A tryptophan stands out among the helices that form this site on a putative transcriptional regulator from an unclassified Novosphingobium. Leucines and phenylalanines surround it, with polar and charged residues toward the edges. The binder is a helical miniprotein of 79 residues.

Target sequence: MGTYDQNMERHSNRHLMVGVTLRGLQLLTRELGLDLFSQPALEMLFHLYAKPDGPPCSLTGLTSVSSTSERNSQRIVHRMVKEAMVRTGPDDCDGRRTIVDLTDRGRQAIDRFLDDWATSAEVLALLDRNSTSRR

Starting binder: SDRKKIIKKLLYILYNMIKALVIYFDVEDNEEIQKLLKKLEKLADDGEDEDDAEEFLILFVQALVEVIEYDQEKQRRKR

Computed backbone of the complex, before any changes:
Amino acid sequence: MGTYDQNMERHSNRHLMVGVTLRGLQLLTRELGLDLFSQPALEMLFHLYAKPDGPPCSLTGLTSVSSTSERNSQRIVHRMVKEAMVRTGPDDCDGRRTIVDLTDRGRQAIDRFLDDWATSAEVLALLDRNSTSRR
Amino acid sequence: SDRKKIIKKLLYILYNMIKALVIYFDVEDNEEIQKLLKKLEKLADDGEDEDDAEEFLILFVQALVEVIEYDQEKQRRKR
């Protein structure tokens, strides 16, 4: 029961995880487009998404979470503004600082991705195999 | 190597996806989910080889199941 059962579970979950992953990437690409589908863009977008009630995020603070250069991160932010996913504006307390926020469109795009992914046939199949009730 | 870099990029994308799902379903208060997220973050940051990537995927499945089942349980209680 031990090693054989563990190997069967690993093989089955790998196939299901490939499906879950590919569906998730497909849904993200649908919402963001290929130009914004990159690790730095996702890091910055999800950083903004995770802090809806937090303090305003500065441009420098946002680009600092990115895995690419400051210059490339700023190019990506400008692209996100052009695509209406984020907006920029001056800090109310210091007009020389730039604040970056998700737009309603940007937040809704991420919400749609998450809802469609969590309810996808691929995720449901994974849950059915791996339910804590086992039935 | 180039394979290692590609794998790390994918693991980071998956980590960000599950972290966003935790926020979307408002299940940050679950201690088991937080424990799984910390393990996933460490593997995405520090992982060196295919064994680390395999461990990441195992824990990712566990996290996905926990997140969605806990959200379903919370929705039943709100009725």

All structures and binding effects described here come from prediction, and none from measurement at the bench.

The tryptophan is W117, and the binder approaches it with M17 from helix 1 and F60 from helix 3. Helix 1 runs from the target's Q39, past L42 and F46, to L114 and A118. Helix 3 lies along the target's M17 and the stretch from V123 to N130. Each mutant is made from the working design, the best so far, and compared with it.

## Mutant 1: K9T

Against the working design, K9T is predicted to bind more strongly. The lysine, early in helix 1, rests against the target's Q39, whereas the shorter threonine only grazes it.

Other contacts shift too. Binder M17 reaches target L25, binder L64 moves from target V123 to W117, and binder V65 picks up target L126. Binder F60 and V61 lose target M17 and N130, respectively. Removing a long, flexible side chain may let the helices settle differently, though the contacts do not establish this. K9T is carried forward.

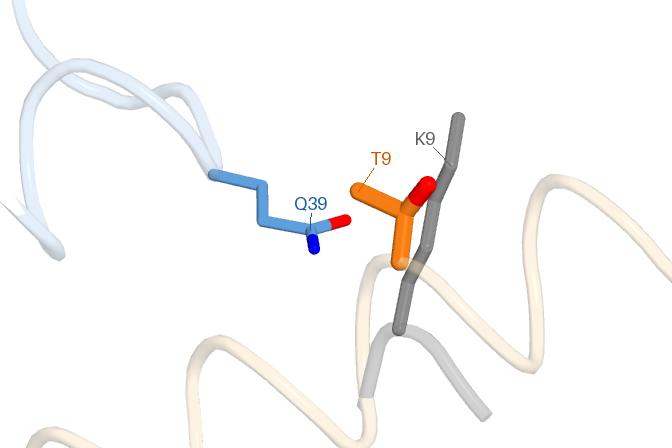
K9T beside target Q39, with the old side chain in gray, the new one in orange and the target's residues in blue. Only one of the repeated predictions is pictured each time, with dashes for its possible hydrogen bonds; a bond that most other predictions lack is treated as absent in the text.

## Mutant 2: L21Y

Should L21Y be adopted, the target is expected to be held far more weakly. The binder's leucine sits in helix 1 against target L114, a close nonpolar pairing. With tyrosine, the complex cannot be modelled reliably, so there are no new contacts to read. A rigid ring with a hydroxyl at its tip probably does not fit the space. Leucine stays.

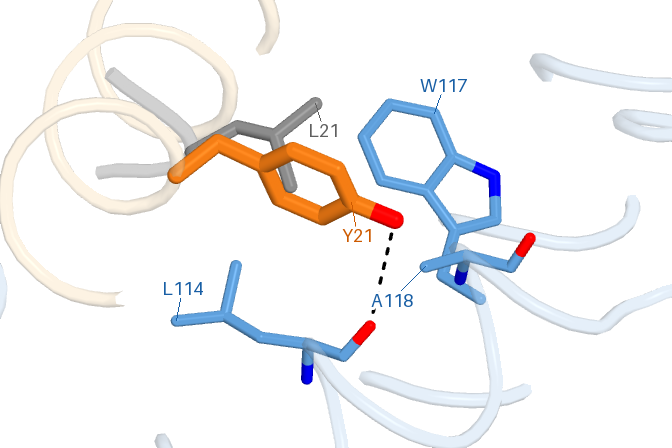
L21Y with target L114, W117 and A118.

## Mutant 3: I13Y

With I13Y, the binder is predicted to hold the target about as firmly. The helix 1 isoleucine touches target F37, Q39 and L42. Tyrosine keeps these, extends to L25 and S38, and forms a hydrogen bond to the backbone of Q39.

Elsewhere, the contacts lost with K9T return, while binder M17, V65 and I68 let go of target L25, L126 and A118, respectively. There seems to be room for a ring here, but its added contacts may be offset by these shifts. The mutation is not kept.

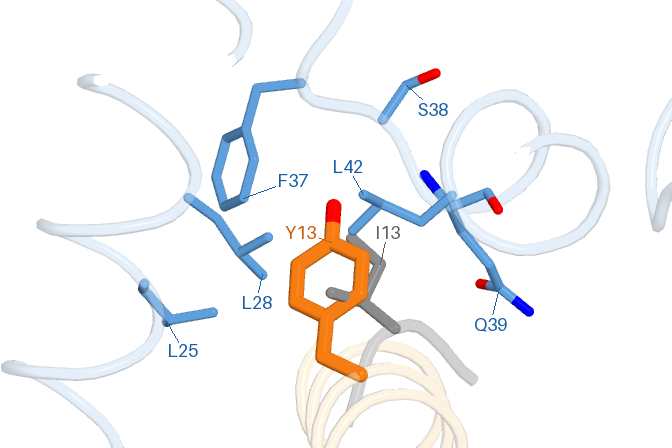
I13Y among target L25, L28, F37, S38, Q39 and L42.

## Mutant 4: Y24F and Q72E

In the mutant combining Y24F and Q72E, modelled binding is weaker than in the working design. Binder Y24, late in helix 1, lies against target D111, L114 and D115 and hydrogen-bonds to D115. Phenylalanine covers the same residues but lacks the hydroxyl for that bond. Binder position 72, in helix 3, makes no lasting contact in either form.

Helix 3 also shifts: L64 trades target W117 for V123, I68 loses target A118, and E69 loses a hydrogen bond to target N130. The loss cannot be assigned to either mutation alone, and both are dropped.

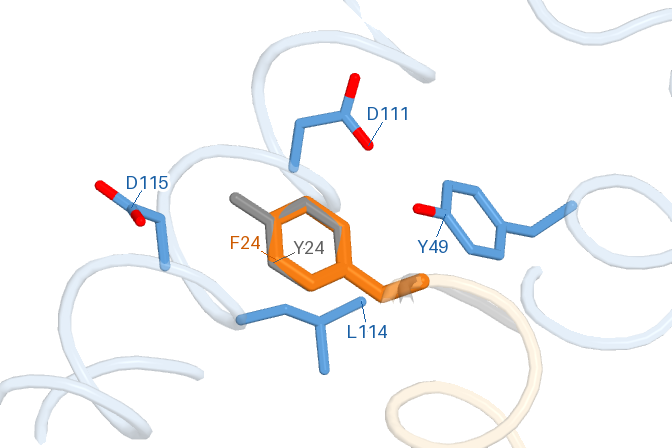
Y24F with target Y49, D111, L114 and D115.

## Mutant 5: Y12N and I33V

The short version for Y12N with I33V is likely better binding, according to the prediction. Binder position 12, in helix 1, touches target Q39 as either tyrosine or asparagine. Position 33, in helix 2, has no consistent contact with the target before or after.

A small polar side chain may suit this polar edge better than a large ring, or valine may subtly alter the binder's own packing. The contacts do not distinguish these possibilities. Both mutations join K9T in the working design.

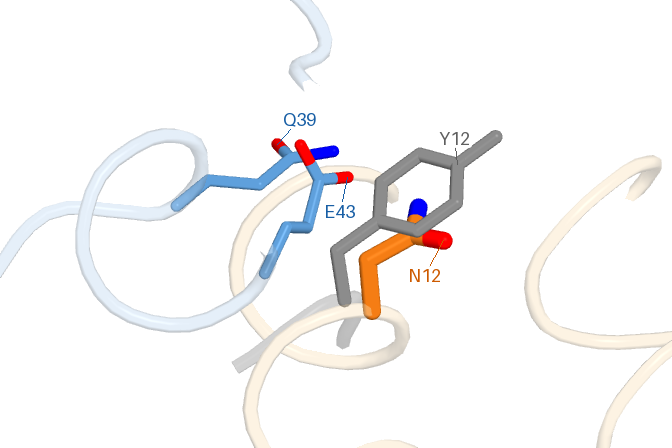
Y12N near target Q39 and E43.

## Mutant 6: F25D and L64M

The computed outcome for F25D with L64M is a large loss of binding. In the working design, F25 of helix 1 covers target A118, and L64 of helix 3 leans on target W117. The mutant yields no trustworthy arrangement of the two chains.

Aspartate puts a charge where a ring met nonpolar surface, which looks more disruptive than exchanging leucine for methionine. That remains an inference, since the two changes come together. Neither is retained.

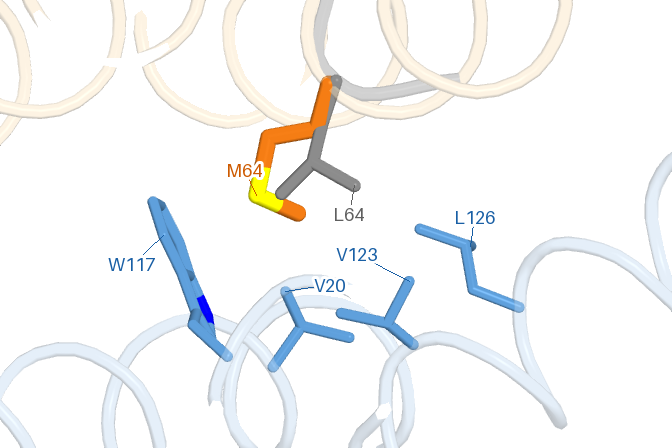
L64M, laid onto the earlier design's pose, with target V20, W117, V123 and L126.

## Mutant 7: F60E

Compared with the working design, F60E is predicted to be far weaker. The phenylalanine in helix 3 sits against target W117, ring against ring. With glutamate, the binder finds no dependable placement. A carboxylate is costly to remove from water, and it probably gains little in return beside the tryptophan. F60 remains.

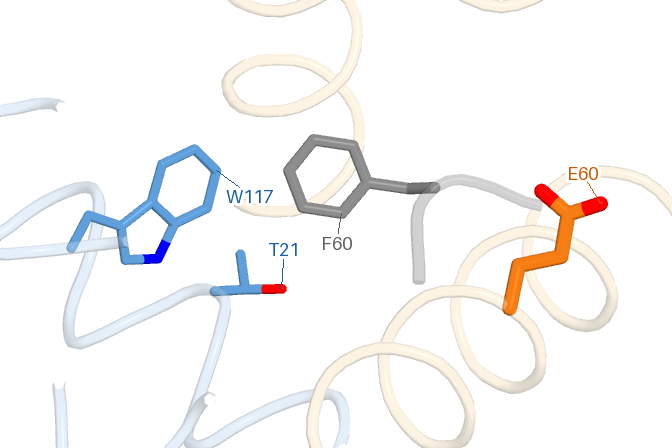
F60E, laid onto the earlier design's pose, with target T21 and W117.

## Mutant 8: A20F and L21Y

Should A20F and L21Y be adopted together, the predicted grip on the target becomes far weaker. Binder A20 nestles among target F46, Y49 and L114, and its helix 1 neighbor L21 also meets L114. Enlarging both leaves no credible model of the complex.

Crowding is a reasonable guess, but L21Y already causes a large loss alone, so this mutant says little about A20F itself. Both are set aside.

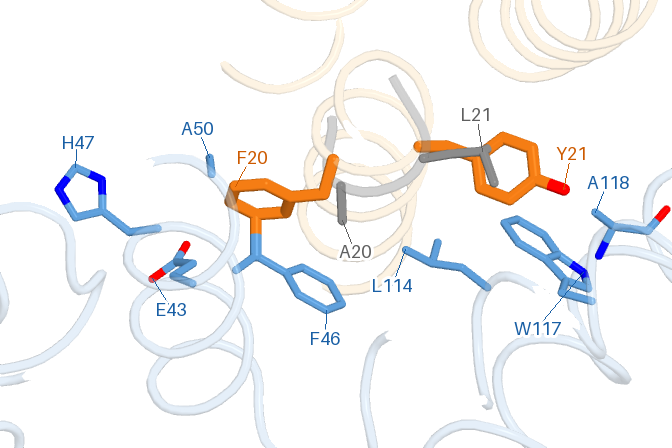
A20F and L21Y with target E43, F46, H47, A50, L114, W117 and A118.

## Mutant 9: V61N

With V61N, the modelled binder holds the target about as firmly as before. Valine in helix 3 touches target M17 and L126, and so does asparagine, while binder I13 loses target F37. The position may be exposed enough for an amide to stay partly in water. The working design keeps valine.

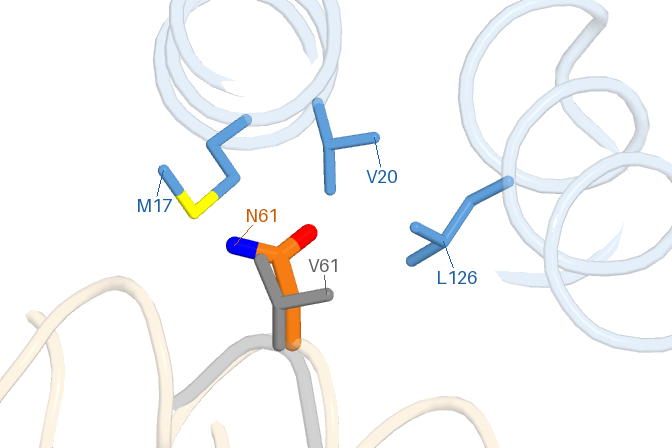
V61N with target M17, V20 and L126.

## Mutant 10: Y24I and E69H

With Y24I and E69H combined, predicted binding is far weaker than in the working design. Binder Y24 spans target D111, L114 and D115. Binder E69, in helix 3, hydrogen-bonds to target N130 and forms a salt bridge with R134.

Isoleucine lacks the ring's reach and flat face, and histidine lacks the negative charge that complements arginine. The mutant cannot be placed with any certainty, and either change or both could be responsible. Neither goes forward.

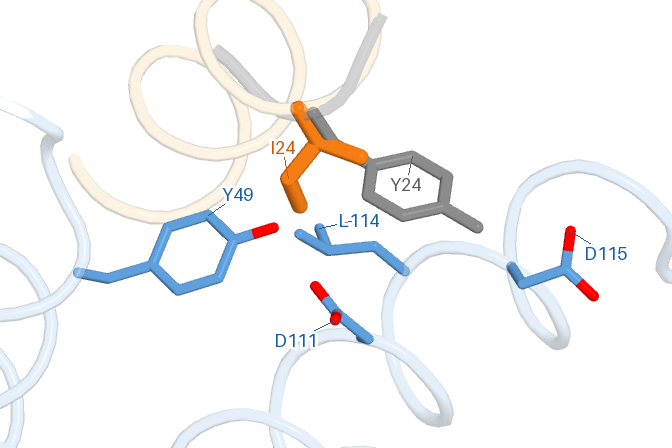
Y24I, laid onto the earlier design's pose, with target Y49, D111, L114 and D115.

## Mutant 11: N16L

For N16L, the prediction comes down to likely better binding. The helix 1 asparagine touches only target F46, while leucine also reaches L42 and E43. Binder T9 gives up a hydrogen bond to target Q39 that it makes in the working design.

Leucine plausibly covers the nonpolar surface of L42 and F46 better than an amide can, and it also favors helix formation. N16L joins the working design.

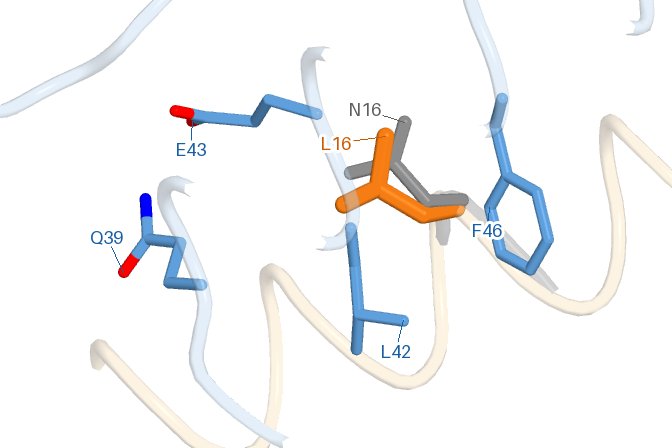
N16L with target Q39, L42, E43 and F46.

## Mutant 12: Q62E

The computed binding outcome for Q62E is a wash. Neither glutamine nor glutamate at this helix 3 position stays in touch with the target, so the new charge presumably faces water. Binder L64 gains a contact with target V20, to no evident benefit. Q62 stays.

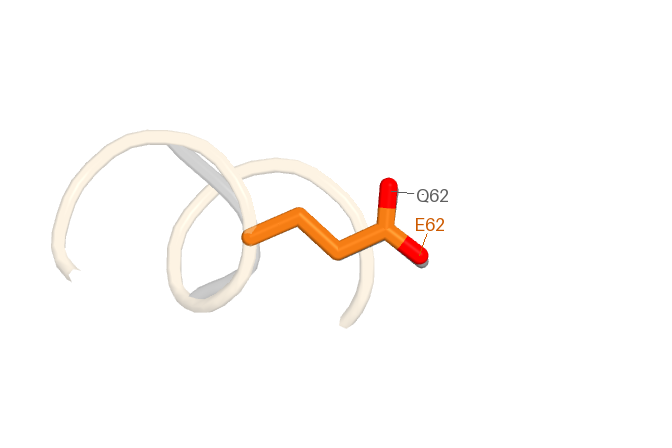
Q62E, with no target residue close enough to be drawn.

## Mutant 13: V61N

Set against the working design, which now carries N16L, V61N is predicted to be roughly equivalent. Asparagine again preserves the valine's contacts with target M17 and L126. Agreement in two backgrounds suggests that this position tolerates a small polar residue without profiting from it. Valine is retained.

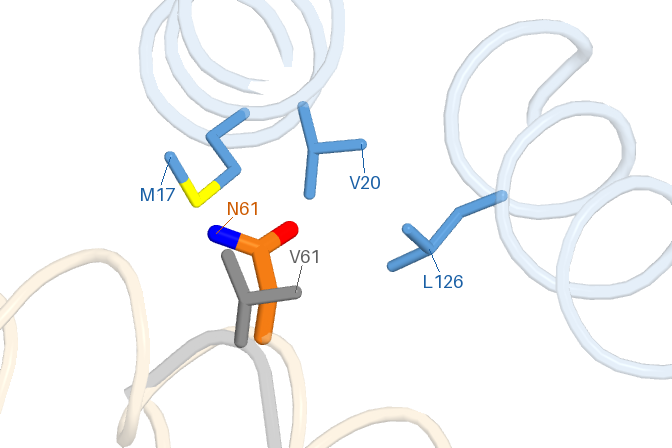
V61N beside target M17, V20 and L126.

## Mutant 14: N12S

Should N12S be adopted, the target is expected to be held about equally tightly. Serine touches target Q39 as asparagine does, and binder T9 recovers its hydrogen bond to Q39. That bond seems to count for little, perhaps because water competes for it at this edge. N12 remains.

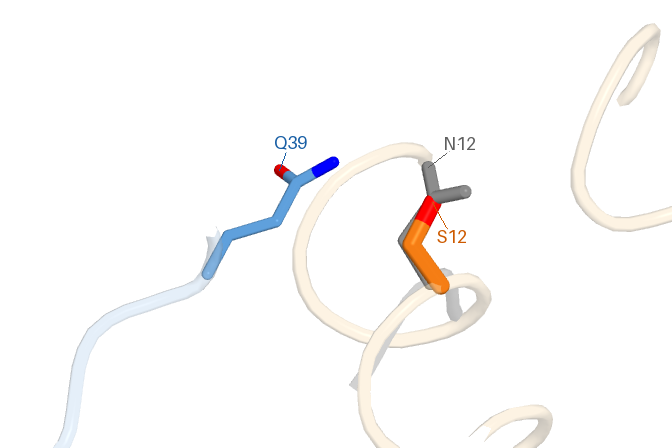
N12S beside target Q39.

## Mutant 15: Y24F and I68L

With Y24F and I68L, the binder is predicted to hold the target about as firmly. Phenylalanine again keeps target D111, L114 and D115 while giving up the hydrogen bond to D115. In helix 3, leucine at 68 keeps target L127 but loses A118, and binder E69 gains a hydrogen bond to target N130.

The tyrosine's hydroxyl therefore looks dispensable in this setting, unless I68L compensates for it. This cautions against blaming mutant 4 on that hydroxyl alone. Neither mutation is kept.

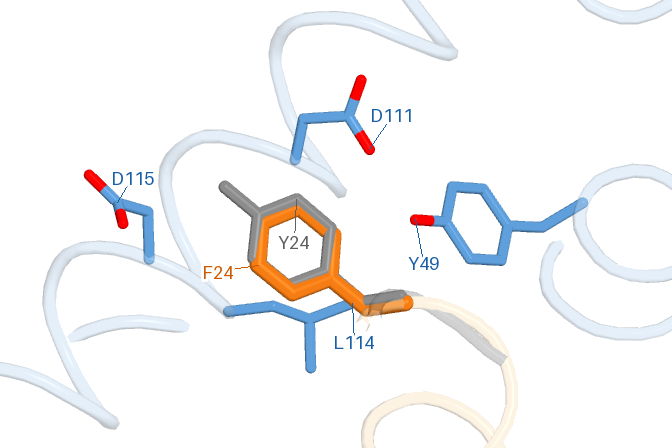
Y24F beside target Y49, D111, L114 and D115.

## Mutant 16: A53L

In the A53L mutant, modelled binding is about as strong as in the working design. This helix 3 position makes no persistent contact as alanine or leucine, so the added bulk apparently finds no target surface to cover. Alanine stays.

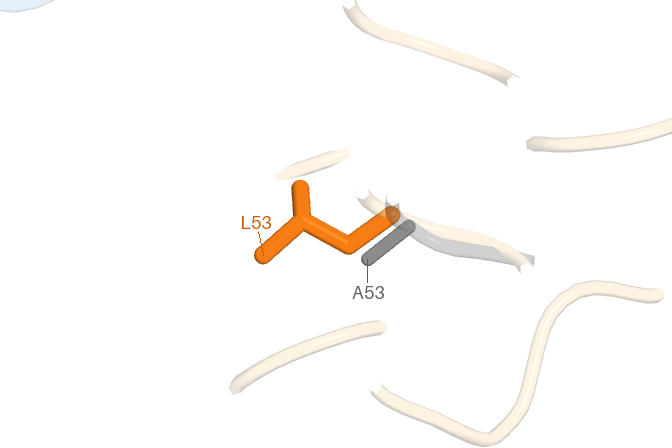
A53L, with no target residue near enough to be drawn.

## The resulting design

The best design overall is mutant 11, which carries K9T, Y12N, N16L and I33V. It is predicted to bind far better than the starting binder, and its interface is modelled with confidence.

Final binder: SDRKKIIKTLLNILYLMIKALVIYFDVEDNEEVQKLLKKLEKLADDGEDEDDAEEFLILFVQALVEVIEYDQEKQRRKR

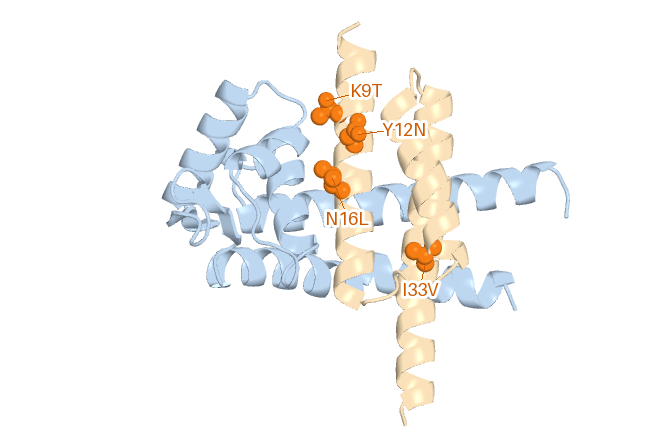
The whole final complex, with the target in pale blue, the binder in pale orange and the side chains that differ from the start as orange spheres.

## What this target wants

The predictions favor a nonpolar core around target W117 and L114. Binder M17, F60 and L64 meet the tryptophan, A20 and L21 meet L114, and F25 covers A118. The clearest evidence supports a large hydrophobic residue at binder position 60 and leucine at 21. Leucine is also favored at 16, against target L42 and F46.

Around this core, the models support short side chains at binder positions 9 and 12 near target Q39, although the gain at 12 is shared with I33V. An aromatic ring at 24 is the safer choice, with tyrosine as the default. Binder E54 and E69 pair with target R14 and R134, but neither salt bridge is tested alone. Binder positions 13, 53, 61 and 62 accept the substitutions tried, with no predicted gain.

The predictions argue most clearly against tyrosine at binder position 21 and a negative charge at 60. Aspartate at 25, a large ring at 20, isoleucine at 24 and histidine at 69 deserve caution, though each appears only in a double mutant. An added hydrogen bond at the rim is not, by itself, a reason to expect tighter binding.